# Designing a minibinder against a Bacillaceae flavin reductase

The binder covers a patch of strands, helices and loops on a flavin reductase family protein from Bacillaceae, where nonpolar side chains lie among charged ones. The starting design has 86 residues and three helices.

Target sequence: MDGRELRNCFGKFPTGVTIVSWFDGRVQKGITVNSFTSVSLDPPLALISIHKEAKACTSMKDKAFTINILSDEQESIAWQFAGSKQEILEIDWDNKGISPKINGSVAWMECKPWREYDAGDHVLFIGEIQELHFEDLEALTFYQGKMGSAKQLVK

Starting binder: GLSKREQILELIEEIEALGRETAKNLKDEARLKELLKQIARVDRRVQKLFKEINGKKEPELKAKVAKIANYVDTLLNGVYAYMDMN

Every structure and binding outcome here is computed, and none comes from measurement. Each mutant is built on and compared with the reference, meaning the best design so far. Substitutions are always in the binder, and target residues are identified as such.

## 1. Positions 23 and 77

This mutant has methionine in place of Ala23, which touches target Ser84, and serine in place of Asn77, which packs on target Ile31, Lys55 and Ala56 and hydrogen-bonds to the backbone of the latter two. It underperforms badly in silico, with no reliable pose. Serine may be too short for those bonds, though methionine could also crowd the interface.

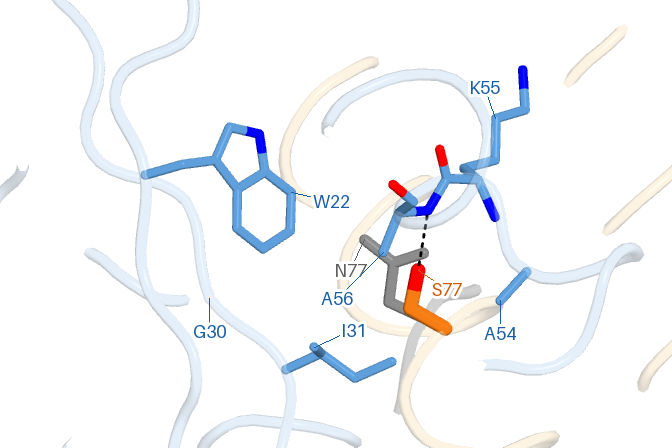
Serine in place of Asn77 near target Ile31, Lys55 and Ala56, with the old side chain gray, the new one orange and target residues blue. In every panel, a dashed line is a polar contact in that particular model; some don't hold up in repeat predictions, and the text doesn't count them.

## 2. Positions 74 and 75

Isoleucine goes in place of Thr74, which rests on target Phe81, and valine in place of Leu75, which grazes target Gly83. The modelled interface improves, and this becomes the reference. Ile74 reaches target Gln80, Phe81 and Ile88, while Val75 makes no lasting contact. A larger nonpolar side chain plausibly suits this greasy spot, but the substitutions are not tested separately.

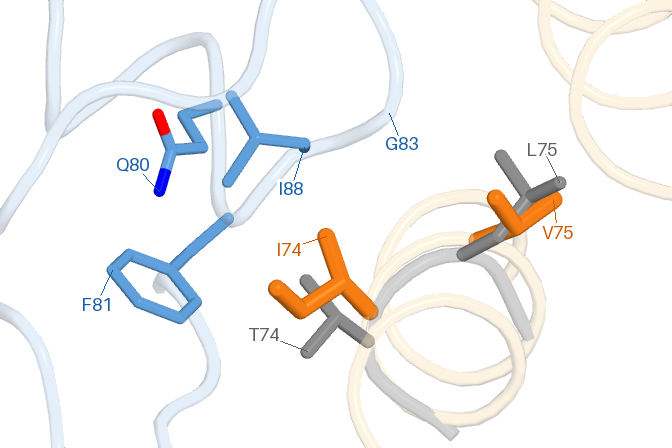
Isoleucine in place of Thr74 and valine in place of Leu75, with target Gln80, Phe81, Gly83 and Ile88.

## 3. Positions 69 and 80

Here leucine is in place of Ala69, which has no regular target contact, and histidine in place of Tyr80, which lies against target His51, Glu53 and Ala54. The pair is predicted to diminish binding sharply. Leu69 stays clear of the target. His80 hydrogen-bonds to the target's Glu53 backbone but loses its His51, and binder Arg20 and Ala81 lose packing too. The smaller ring probably covers this site less well.

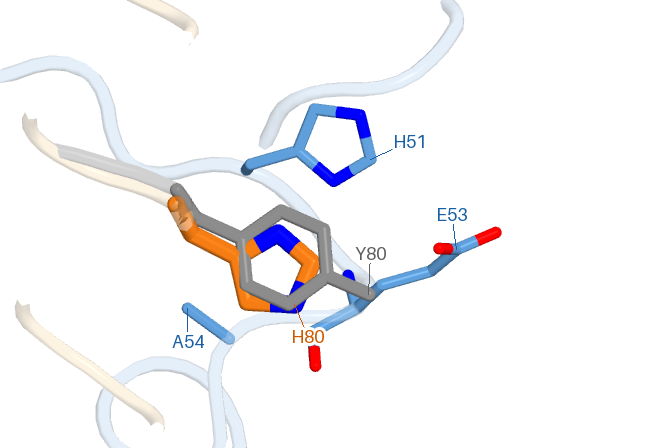
Histidine in place of Tyr80, with target His51, Glu53 and Ala54.

## 4. Positions 79 and 82

The substitutions are arginine in place of Val79, which brushes target Gly83, and lysine in place of Tyr82, which packs on target Trp79. The modelled interface deteriorates severely, leaving no credible pose. Lost aromatic packing or a bulky charge near the target loop could be responsible.

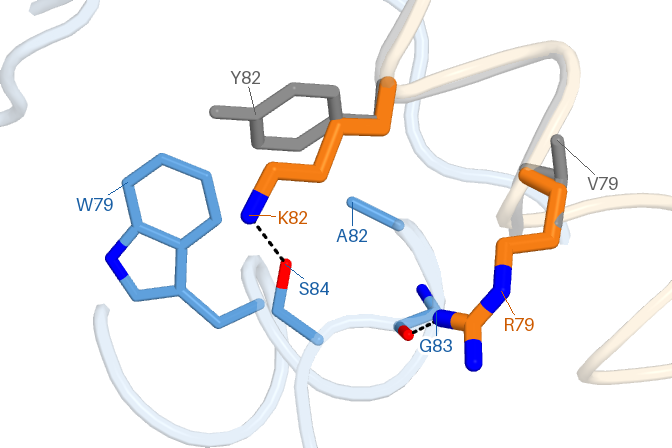
Arginine in place of Val79 and lysine in place of Tyr82, with target Trp79 and Gly83.

## 5. Positions 54 and 83

Aspartate stands in place of Asn54, a loop residue off the interface, and lysine in place of Met83, which only skims target Arg7. Predicted binding is about the same, so the reference stays. Both new residues remain peripheral. Binder Asp73 gains packing on target Lys29, while binder Glu29 loses its salt bridge to target Arg7, suggesting that bridge is expendable.

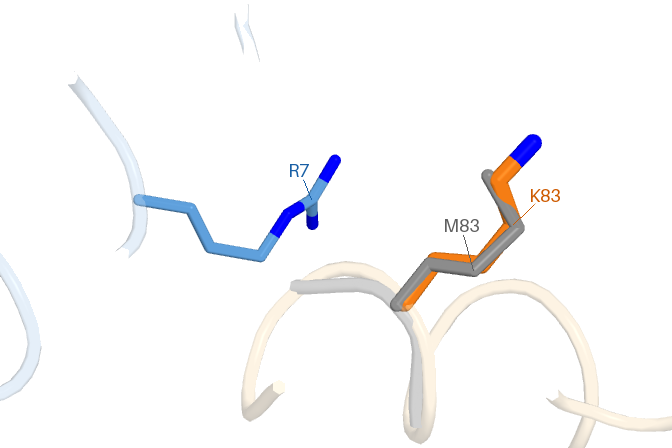
Lysine in place of Met83, with target Arg7.

## 6. Positions 38 and 71

This one carries glutamate in place of Gln38, which makes no stable target contact, and threonine in place of Tyr71, which leans on target Ile88. The modelled interface holds level. Glu38 is also out of contact and Thr71 hardly reaches target Ile88, so the ring's packing seems to add little.

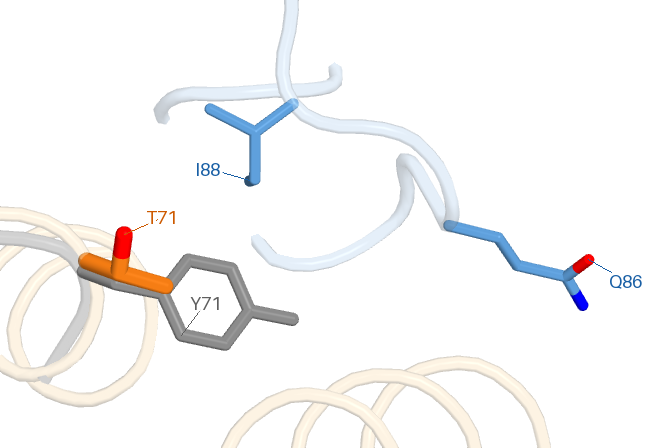
Threonine in place of Tyr71, with target Gln86 and Ile88.

## 7. Positions 70 and 71

Glutamine comes in place of Asn70, which touches target Val27 and hydrogen-bonds to target Lys29, with leucine in place of Tyr71, the neighbour of target Ile88. The mutant underperforms in silico. Both packing contacts survive, but the hydrogen bond goes, perhaps because the longer side chain misplaces its amide.

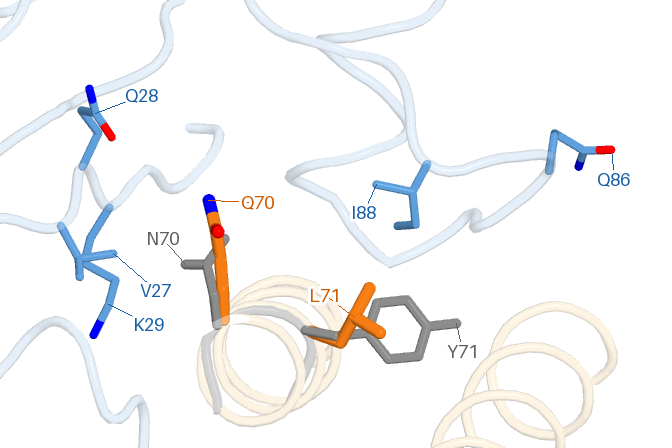
Glutamine in place of Asn70 and leucine in place of Tyr71, with target Val27, Lys29 and Ile88.

## 8. Positions 43 and 81

Methionine in place of Asp43, a salt-bridge partner of target Lys55, accompanies leucine in place of Ala81, which nestles against target Ile31, Thr32 and Ala82. Together they are predicted to diminish binding greatly, and no dependable pose emerges. Methionine cannot pair with the charge, and leucine may overfill a tight space.

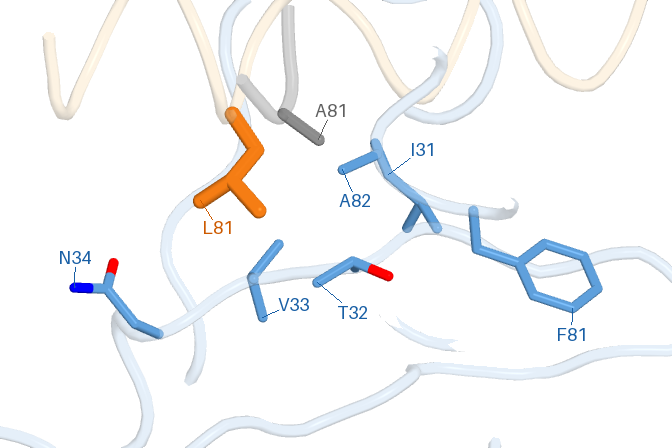
Leucine in place of Ala81, with target Ile31, Thr32 and Ala82.

## 9. Positions 26 and 71

Isoleucine is in place of Leu26, which contacts target Ser84, and leucine again in place of Tyr71, beside target Ile88. In silico, the mutant matches the reference. Ile26 just brushes target Gly83 and Ser84, and Leu71 keeps its packing. Since Leu71 is tolerated here, Gln70 is the likelier cause of mutant 7's decline.

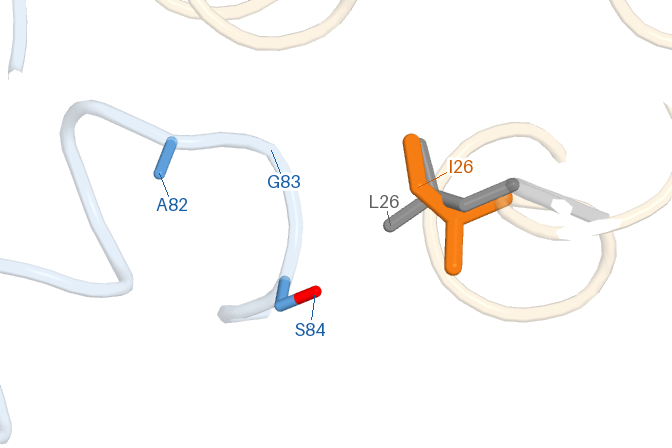
Isoleucine in place of Leu26, with target Gly83 and Ser84.

## 10. Positions 80 and 81

Now leucine goes in place of Tyr80, which covers target His51, Glu53 and Ala54, and glycine in place of Ala81, seated on target Ile31, Thr32 and Ala82. The modelled interface deteriorates drastically, and the binder's placement becomes uncertain. Both substitutions remove packing surface, and glycine may also loosen the helix.

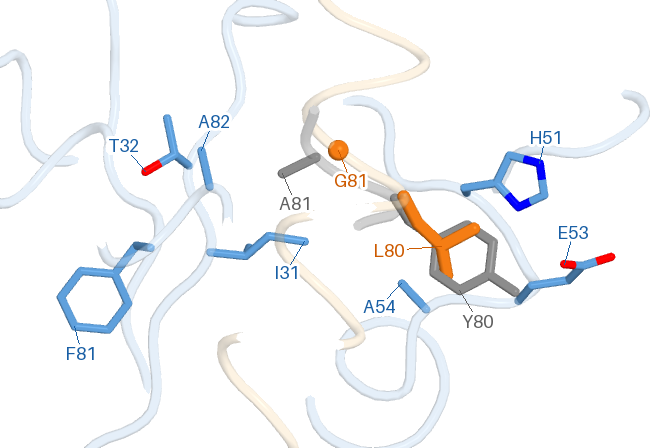
Leucine in place of Tyr80 and glycine in place of Ala81, with target Ile31, Thr32, His51, Glu53, Ala54 and Ala82.

## 11. Positions 43 and 77

Glutamine in place of Asp43, which pairs with target Lys55, joins serine in place of Asn77, which bonds to the backbone of target Lys55 and Ala56. This mutant underperforms by a wide margin in silico and has no trustworthy pose. Ser77 is shared with mutant 1 and the lost charge with mutant 8, so both are suspects.

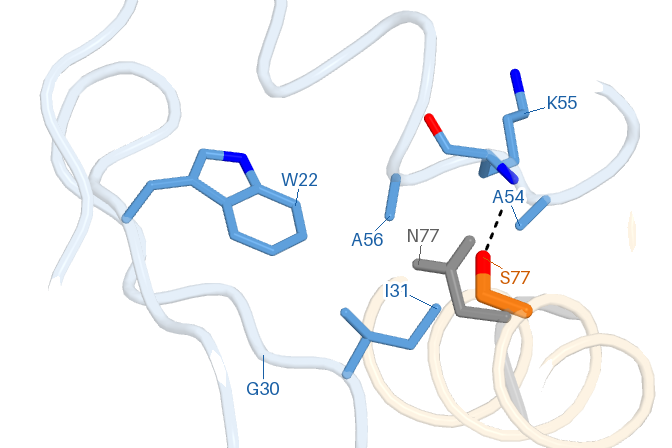
Serine in place of Asn77, with target Ile31, Lys55 and Ala56.

## 12. Positions 16 and 76

Lysine goes in place of Glu16, which has no persistent target contact, and glutamine in place of Leu76, which packs on target Lys55. The combination is predicted to boost binding and becomes the reference. Gln76 packs on target Ala54 and Lys55 and hydrogen-bonds to the backbone of target Glu53 and Lys55. Its amide probably satisfies polar groups that leucine cannot, although Lys16, still out of contact, may contribute indirectly.

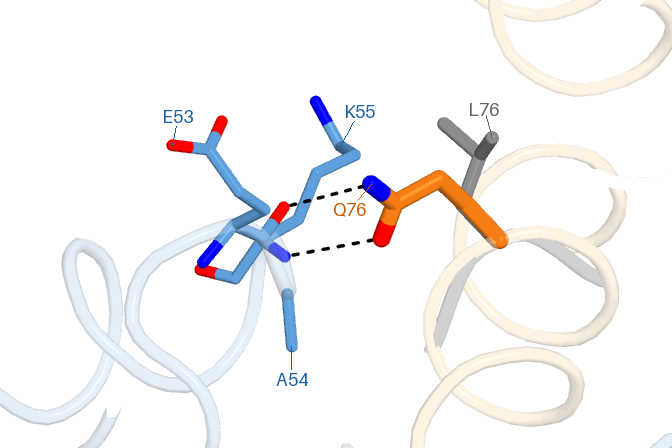
Glutamine in place of Leu76, with target Glu53, Ala54 and Lys55.

## 13. Positions 32 and 82

This mutant puts isoleucine in place of Leu32, off the interface, and phenylalanine in place of Tyr82, against target Trp79. The modelled interface is essentially unchanged. Ile32 stays out of contact and Phe82 keeps the packing, so the hydroxyl appears unnecessary.

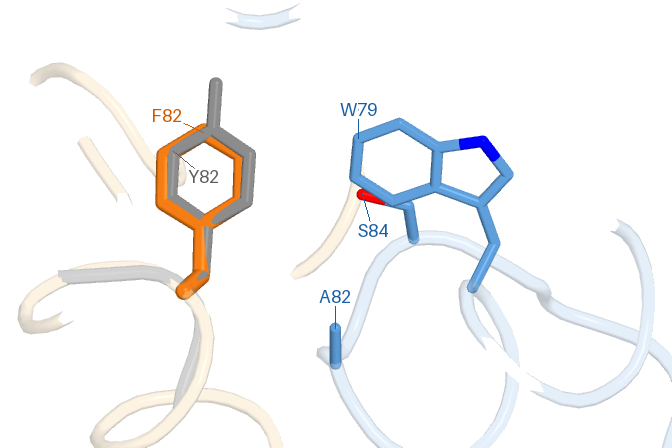
Phenylalanine in place of Tyr82, with target Trp79.

## 14. Positions 82 and 83

Phenylalanine in place of Tyr82, on target Trp79, is combined with lysine in place of Met83, which now has a backbone hydrogen bond with target Arg7. Predicted binding hardly moves. The ring contact persists, while Lys83 merely grazes target Arg7, implying that this bond matters little.

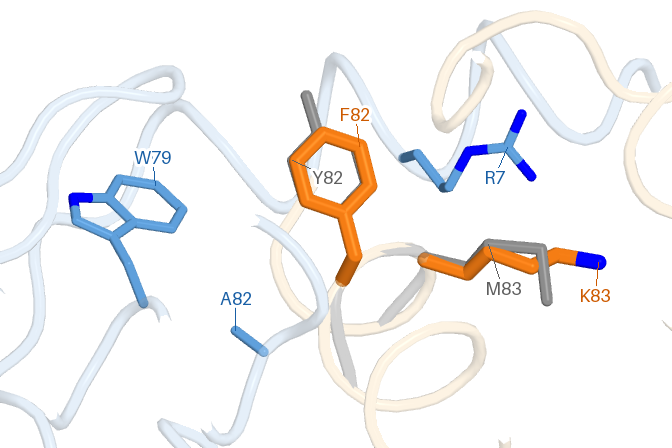
Phenylalanine in place of Tyr82 and lysine in place of Met83, with target Arg7 and Trp79.

## 15. Positions 70 and 80

Aspartate is in place of Asn70, which hydrogen-bonds to target Lys29, and alanine in place of Tyr80, which spans target His51, Glu53 and Ala54. A steep deterioration of the modelled interface follows, with no convincing pose. Losing the ring is a likely cause, consistent with mutants 3 and 10, but Asp70 may share the blame.

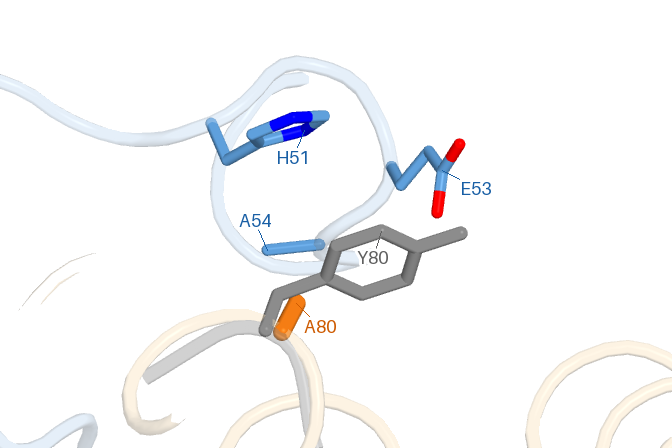
Alanine in place of Tyr80, with target His51, Glu53 and Ala54.

## 16. Positions 69 and 71

Leucine in place of Ala69, which lacks a steady target contact, comes with threonine in place of Tyr71, which touches target Ile88. The mutant ties with the reference in silico. Leu69 skims target Lys29, and Thr71 falls out of contact. Tolerance of Leu69 points to His80 as the problem in mutant 3.

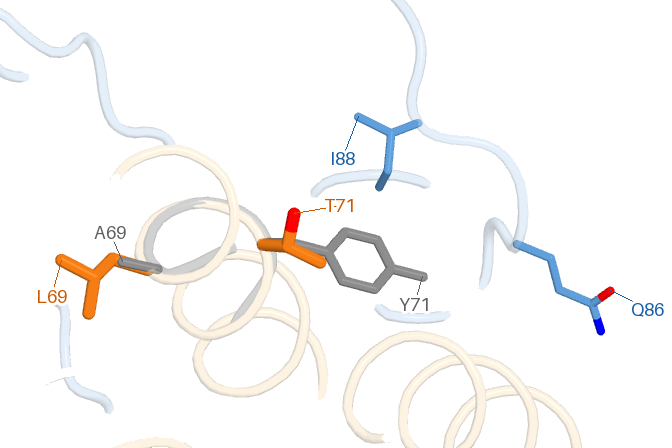
Leucine in place of Ala69 and threonine in place of Tyr71, with target Gln86 and Ile88.

## 17. Positions 29 and 78

Tyrosine appears both in place of Glu29, which forms a salt bridge with target Arg7, and in place of Gly78, which lightly touches target Phe81, Ala82 and Gly83. This is predicted to diminish binding heavily, and the model finds no reliable pose. Mutant 5 loses that bridge without apparent cost, so crowding at position 78 seems the likelier explanation.

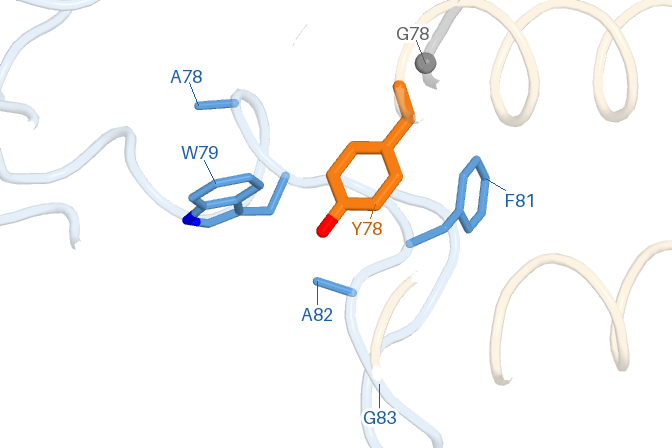
Tyrosine in place of Gly78, with target Phe81, Ala82 and Gly83.

## What this target wants from a binder

The best design is mutant 12, carrying Lys16, Ile74, Val75 and Gln76. It far outperforms the start in silico, and its interface is predicted with confidence.

Final binder: GLSKREQILELIEEIKALGRETAKNLKDEARLKELLKQIARVDRRVQKLFKEINGKKEPELKAKVAKIANYVDIVQNGVYAYMDMN

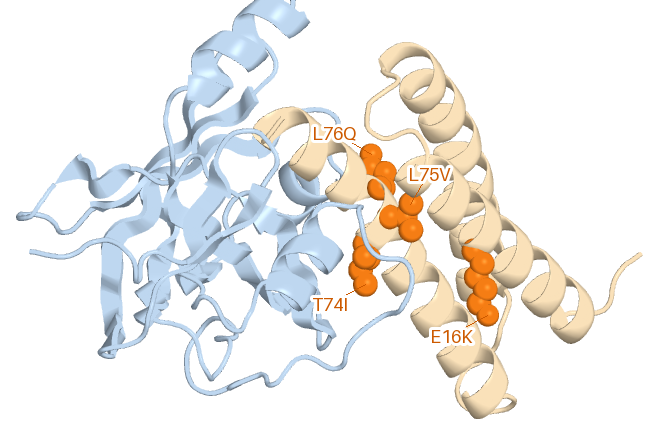
The final complex, with the target pale blue, the binder pale orange and side chains that differ from the start as orange spheres.

The binder's third helix carries most of the interface. The predictions favor amides at 76 and 77 to meet the target backbone from Glu53 to Ala56, a large aromatic at 80 against target His51, and a nonpolar side chain at 74 near target Ile88. They also favor keeping Gly78 and Ala81 where space looks tight, tyrosine or phenylalanine at 82 on target Trp79, Asn70 beside target Lys29, and an acid at 43 facing target Lys55. Binder Asp73, Asp84 and Met85 also make contacts but remain untested.

Binder positions 69, 71 and 83 look tolerant. The predictions argue against shrinking Asn77 or Tyr80, adding bulk at 78 or 81, and placing positive charges at 79 and 82 together. Because all substitutions come in pairs, these preferences for single positions remain inferences.